The surface that the binder covered on the DUF3757 domain-containing protein from Pseudomonas consisted mostly of β-strands and their adjoining loops, where exposed backbone lay among acidic and basic side chains. The binder was a 64-residue minibinder. All structures were predicted by computer, and each outcome was judged from the modelled interface rather than measured.

Target sequence: MMQSKIAVGVFAMMALMGNVYAAEATCPPIEKITQKPLAGGGFEYFAAGPNGSPLQWTGENQEAKEHFLKDSKFTDASNKTSTKAVICTYEGAGDAGVRVVLKAFNDVKPLPDTAWKDDFCKNPNISKCAFKYSTLTEPAKS

Starting binder sequence: VPERWRLVRIVIDNPSEAERRKLDRLLDGDLFLTSLRGPDGEDYRFTRAEKEGNRYYLYYRVRQ

Predicted complex (target, then binder):
Amino acid sequence: MMQSKIAVGVFAMMALMGNVYAAEATCPPIEKITQKPLAGGGFEYFAAGPNGSPLQWTGENQEAKEHFLKDSKFTDASNKTSTKAVICTYEGAGDAGVRVVLKAFNDVKPLPDTAWKDDFCKNPNISKCAFKYSTLTEPAKS
Amino acid sequence: VPERWRLVRIVIDNPSEAERRKLDRLLDGDLFLTSLRGPDGEDYRFTRAEKEGNRYYLYYRVRQ
């Protein structure tokens, strides 16, 4: 294993004063996340996108165990404007952990009375990491 | 109850093409890593990856 160093994140900017097209969302509650085993080991994770969107939250851990999903609880959300991503992390005892991402959010801003700080929100209560966004754009196939 | 966590960083210089593909997915949030178990029974919980040029950083938290 190699040694490590720490680097620092980037600030987000406010975009539009949303009206008709502004929407609100949170990370998916853990009970709304489903899993599918990967052929080579580990699991994929899926959850329905916000507000009736056909888009999905997705994630993968090639070393995950089946019990991780059941044993994990929401921990934090992060916003990465450069990729339009909101990334949701769920952690449990031991090595349990799940992460899902949806790379489609434009103009993400915190809602009032949330724990958002510098594009990061750590709180066991998922509603304290609620956010608003202007639109969803389907991510480009990579 | 305050728990003390130490942040540990793993540096990966000039990864191979296969390693880079996996590291890029860690950066994007598409891929997550399971915690590592240290030789003393310590749990290293993966937090995030970052990149600067050709160098990747993997951050783990370790309970003290």

In the starting model, a binder loop ran alongside a target strand, with Asp30 and Phe32 making backbone hydrogen bonds to target Glu60. On either side, binder Arg25 formed a salt bridge with Glu60, while binder Arg45 and Arg61 paired with target Glu91. Each mutant was made from, and compared with, the best design up to that point, termed the parent sequence.

T34N was predicted to be tolerated, and the parent sequence was kept. In the binder loop, Thr34 had hydrogen-bonded to target Asn61 and rested against Phe68 and Asp95. Asparagine retained the Asn61 and Phe68 contacts and traded Asp95 for packing and a hydrogen bond to the backbone of target Glu63, apparently an even exchange between small polar side chains.

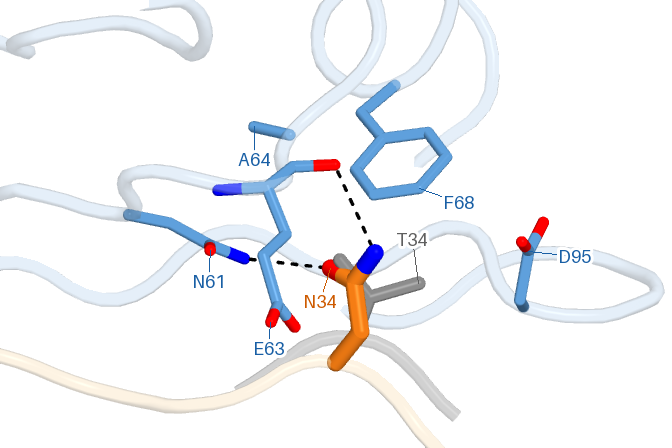
T34N is shown with the old side chain in gray, the new one in orange, and target Asn61, Glu63, Phe68 and Asp95 in blue. Dashes in these pictures mark polar contacts in a single prediction; the text follows the consensus of the predictions, so the two can differ.

I12F+F32R+L58K came out behind in the prediction, and the mutant could not be placed reliably. Binder strand residues Ile12 and Leu58 had made no lasting target contact, whereas Phe32 had lain against target Gly97, Val98 and Arg99. An arginine there might be repelled by Arg99, but the strand swaps could also have disturbed the binder's fold.

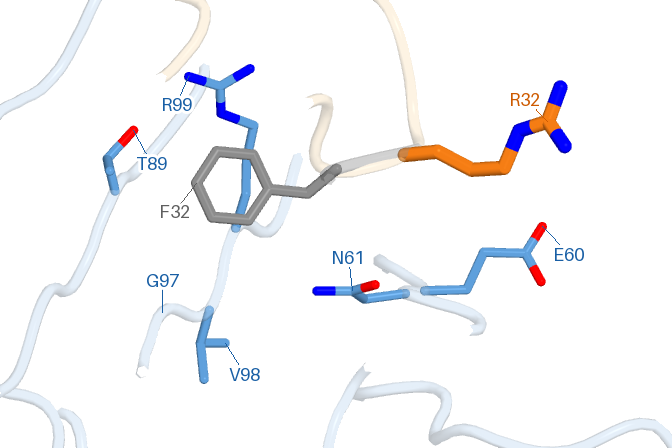
F32R is shown with target Glu60, Gly97, Val98 and Arg99.

R9A+V11A+K22I left predicted binding essentially unchanged and was not carried forward. Positions 9 and 11 in the binder's first strand had no persistent target contact before or after, and Lys22 in its helix had only grazed target Gln62, so isoleucine gave up little.

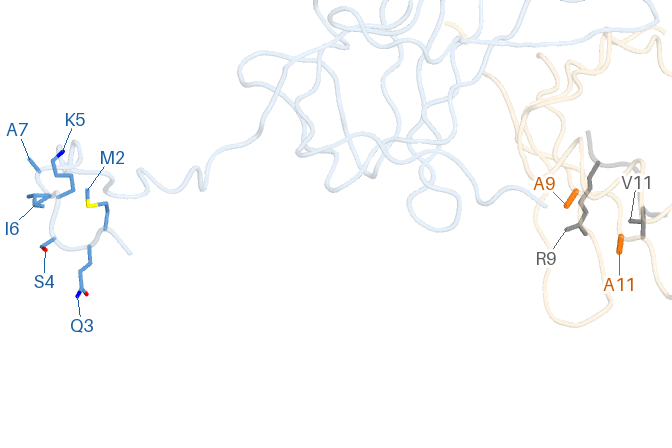
R9A and V11A are shown with target residues Met2 through Ala7.

L33H+E52W+Y57N came out about level with the parent sequence, which was retained. Binder loop residue Leu33 had only brushed target Asn61, and binder strand residues Glu52 and Tyr57 had no regular partners on the target. The mutant's placement was uncertain, however, making this weak evidence of tolerance.

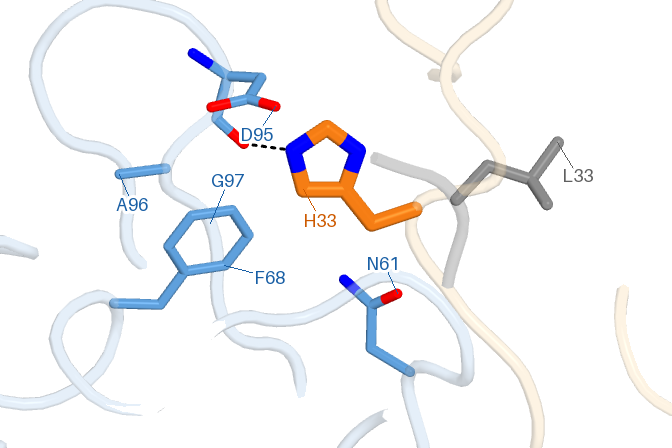
L33H is shown with target Asn61, Phe68 and Asp95.

With T34I, predicted binding was weaker, and no dependable binding arrangement emerged. Isoleucine branches like threonine but lacks its hydroxyl group. Since asparagine had been tolerated and had kept the hydrogen bond to target Asn61, the loss of polarity was a plausible cause.

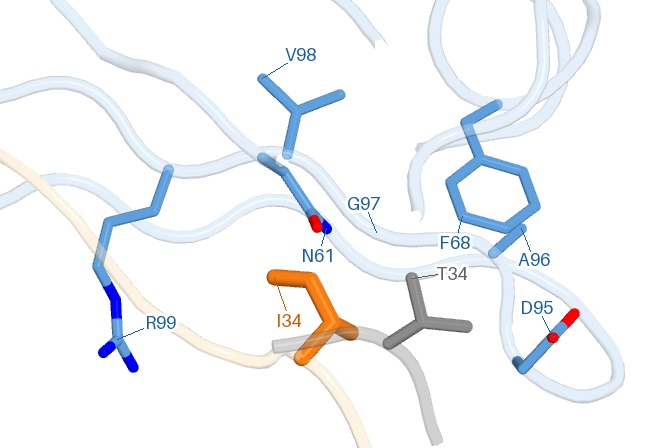
T34I is shown with target Asn61, Phe68 and Asp95.

S35P was predicted to be strongly advantageous and became the parent sequence. Proline lay against target Asp95, as serine had, but the binder shifted on the target. Binder Phe32 gained contacts with target Asn61 and Thr89, and binder Asp30 met target Val101 while losing its salt bridge to Lys103. Binder Thr34 released target Asn61 and Phe68, so that hydrogen bond was dispensable in this arrangement. Proline restricts backbone rotation and may have held the loop in a shape better suited to the target strands.

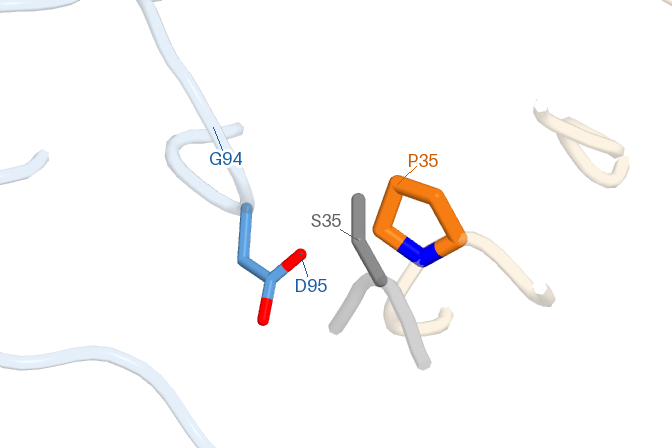
S35P is shown with target Gly94 and Asp95.

F32K fell far behind in the prediction, leaving the binder without a reliable position. The binder's phenyl ring had spanned target Asn61, Thr89, Glu91 and Gly97 through Arg99. Lysine probably could not reproduce that broad, flat contact, and would bring a positive charge near Arg99.

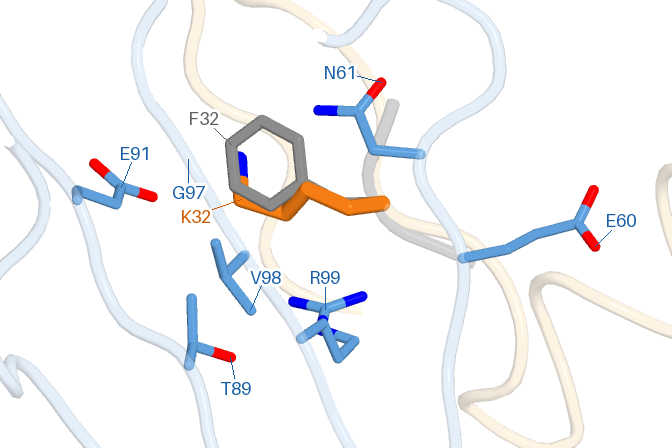
F32K is shown with target Asn61, Thr89, Glu91 and Gly97 through Arg99.

F32M was predicted to be damaging, though less so than F32K. Methionine preserved the backbone bond to target Glu60 and the packing on Gly97 through Arg99, but no longer reached Asn61, Thr89 or Glu91. Nearby contacts also rearranged, with target Lys103 pairing with binder Asp30 in place of Asp28. A flexible hydrophobic chain thus seemed only a partial substitute for the ring.

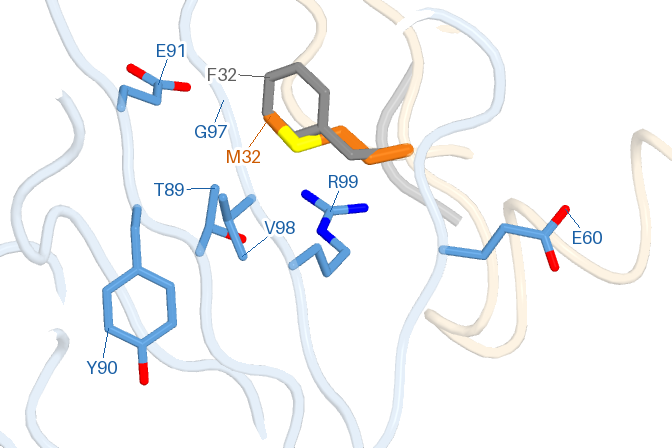
F32M is shown with target Glu60, Thr89, Glu91 and Gly97 through Arg99.

G29D made predicted binding much weaker, and the complex was poorly defined. In the binder loop, Gly29 had lightly touched target Ile87, Arg99 and Val101. Aspartate may have crowded this partly hydrophobic spot, or the loop may have needed a backbone conformation that glycine adopts more easily.

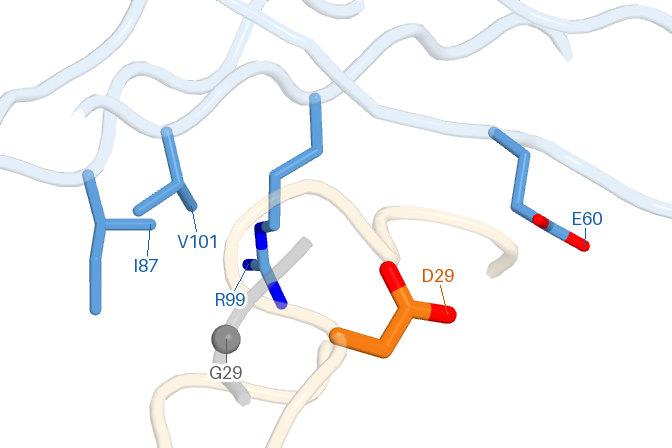
G29D is overlaid on the parent's pose, with target Glu60, Ile87, Arg99 and Val101.

F46D was predicted to be severely damaging, with no trustworthy placement of the binder. Phe46, in the binder's third strand, had bonded to target Arg99 through its backbone. Aspartate could in principle do the same, so that contact did not explain the loss; removing a large hydrophobic side chain may instead have destabilized the strand.

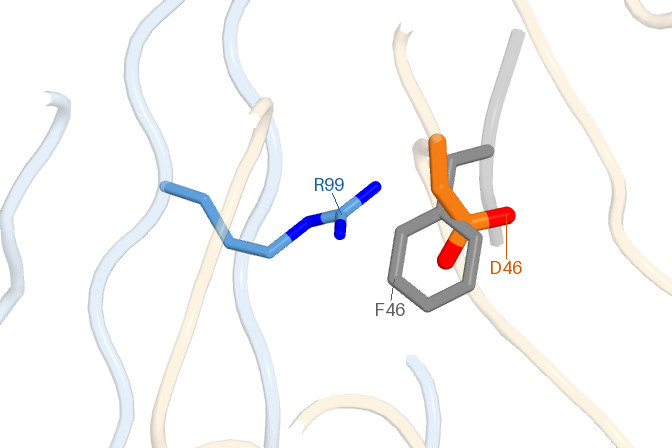
F46D is shown with target Arg99.

F32Y+R45E+F46Y came out far behind in the prediction. Both tyrosines kept the earlier backbone bonds, with Tyr32 adding a hydrogen bond to target Glu91 and Tyr46 resting on target Arg99. In the third strand, however, Glu45 replaced a salt bridge to Glu91 with a like charge and lost a hydrogen bond to target Gly94. Binder Arg61 also lost its bridge to Glu91. Repulsion was the likeliest explanation, although no swap was tested alone.

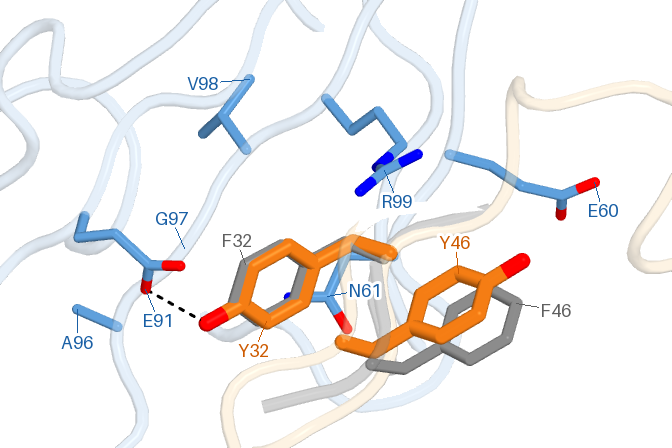
F32Y and F46Y are shown with target Glu60, Glu91 and Arg99.

For D30F+P35D+R63V, predicted binding was much weaker and the binder's position was unresolved. The mutant replaced the acidic loop residue beside target Val101, exchanged the favorable proline for a negative charge near target Asp95, and removed the salt bridge from binder Arg63 to target Glu91. Any of these could have contributed.

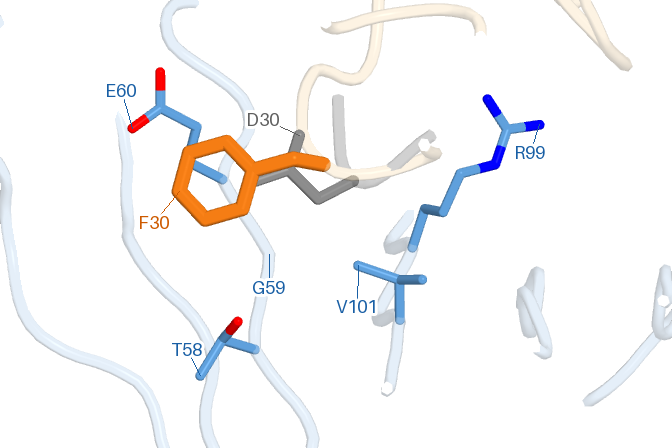
D30F is shown with target Glu60, Arg99 and Val101.

R25E+L27Y+L31E was strongly damaging in the prediction and gave no convincing complex. Binder Arg25, in the helix, and Leu31, in the loop, had both contacted target Glu60, which would probably repel glutamates at those positions. The effect of tyrosine at binder position 27, whose backbone had bonded to target Lys80, could not be separated.

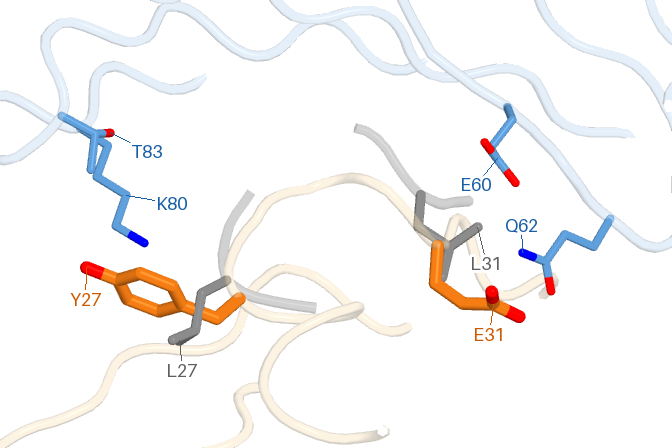
L27Y and L31E are overlaid on the parent's pose, with target Glu60, Gln62, Lys80 and Thr83.

D30E strengthened predicted binding and was carried into the parent sequence. This loop position kept its backbone bond to target Glu60 and exchanged packing on Val101 for a salt bridge with Lys103. Glutamate's extra methylene group probably let the charge reach the lysine while the backbone stayed paired. The gain came despite lost contacts between binder Leu31 and target Gln62, and between binder Phe46 and target Arg99.

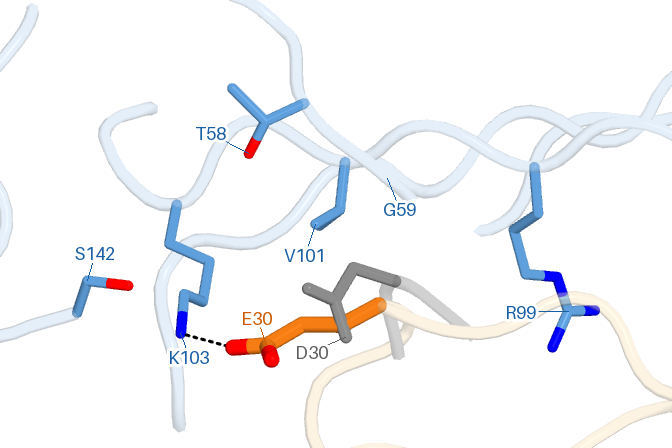
D30E is shown with target Arg99, Val101 and Lys103.

L27V made little difference to the prediction and was not adopted at this step. Although some loop contacts shifted, this helix position still bonded to target Lys80 through its backbone, which may explain why a smaller side chain sufficed.

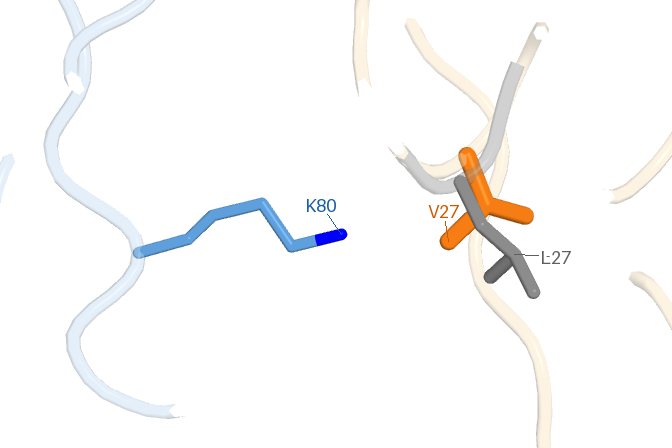
L27V is shown with target Lys80.

L31T+T34K+P35N greatly weakened predicted binding, and the mutant had no clear placement. Binder Leu31 had lain against target Glu60, binder Thr34 had hydrogen-bonded to target Glu63, and both Thr34 and Pro35 had touched target Asp95. Losing the proline's rigidity may have mattered, but the other loop swaps could have shared responsibility.

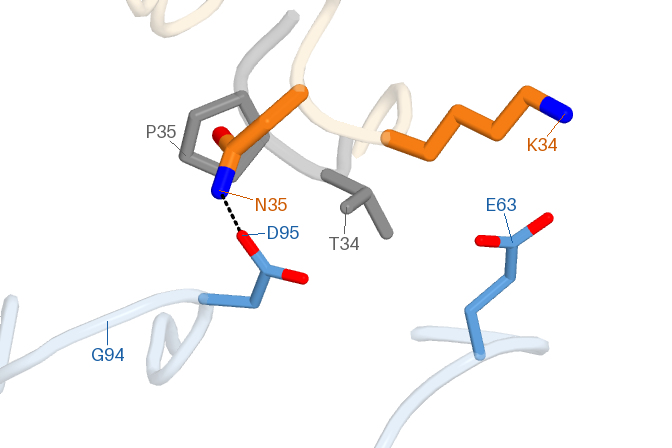
T34K and P35N are shown with target Glu63, Gly94 and Asp95.

L27V+D43R+T47D came out ahead in the prediction and became the parent sequence. In the binder's third strand, Asp43 had made no stable target contact, whereas Arg43 formed a salt bridge with target Asp95, lay against Gly94 and hydrogen-bonded to its backbone. Binder Val27 and Asp47 kept the backbone bonds to target Lys80 and Arg99, respectively. Binder Thr34 regained target Asn61, while Phe32 covered less of the target. With L27V neutral alone, the new charge pair was the most plausible source of the gain, although D43R was not separated from T47D.

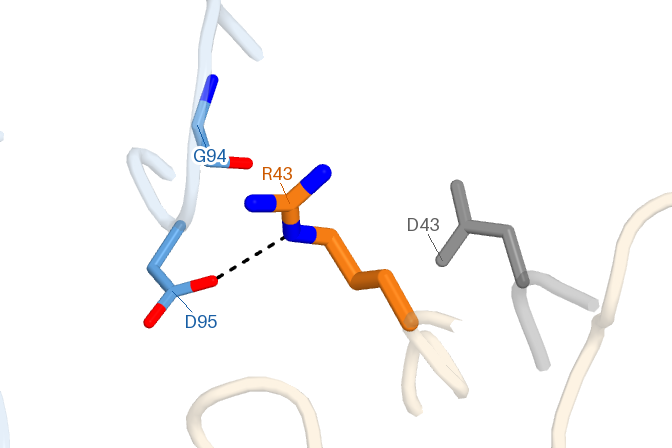
D43R is shown with target Gly94 and Asp95.

R25K+D28Y+R43V was predicted to be damaging. In the binder helix, Lys25 preserved the salt bridge to target Glu60, but Tyr28 gave up one with target Lys103 for contact with Thr83. Binder Val43 no longer reached target Gly94 or Asp95. The lost charge pairs probably outweighed a new one between binder Arg37 and Asp95.

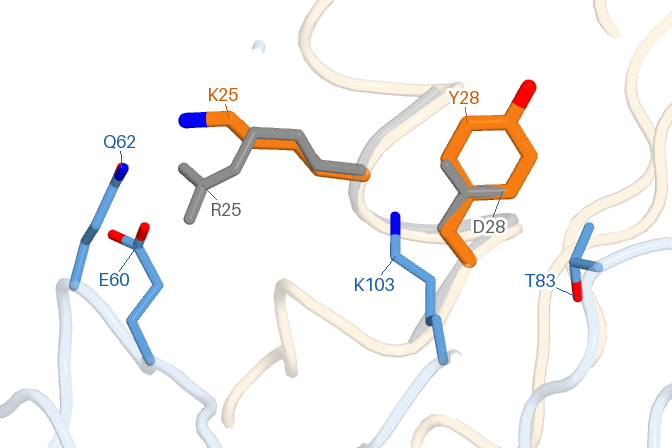
D28Y and R25K are shown with target Glu60, Gln62, Thr83 and Lys103.

The best design overall carried L27V+D30E+S35P+D43R+T47D. Its interface was confidently modelled, and its predicted binding was much stronger than that of the starting design.

Final binder sequence: VPERWRLVRIVIDNPSEAERRKLDRLVDGELFLTPLRGPDGERYRFDRAEKEGNRYYLYYRVRQ

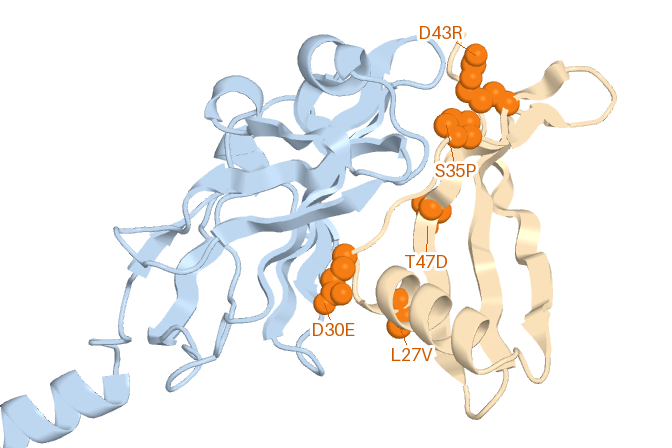
The whole final complex is shown with the target in pale blue, the binder in pale orange, and side chains that differ from the start as orange spheres.

Taken together, the predictions favored a binder loop whose backbone paired with target Glu60 at positions 30 and 32. That loop fared best with glycine at 29, glutamate at 30 to reach target Lys103, phenylalanine at 32 to cover target Gly97 through Arg99, a small polar residue at 34 and proline at 35. Around it, the favored design matched the target's charges: positive side chains at binder positions 25, 43 and 61 faced target Glu60, Asp95 and Glu91, respectively, binder Asp28 met Lys103, and binder Arg45 bonded to the backbone of target Gly92 and Gly94. Binder positions 27 and 47 made backbone contacts and accepted valine and aspartate, whereas position 46 fared far better with phenylalanine than with aspartate. The predictions disfavored a charged or flexible replacement for Phe32, aspartate at 29 and isoleucine at 34 and, on the less direct evidence of combined swaps, acidic side chains facing target Glu60, Glu91 or Asp95.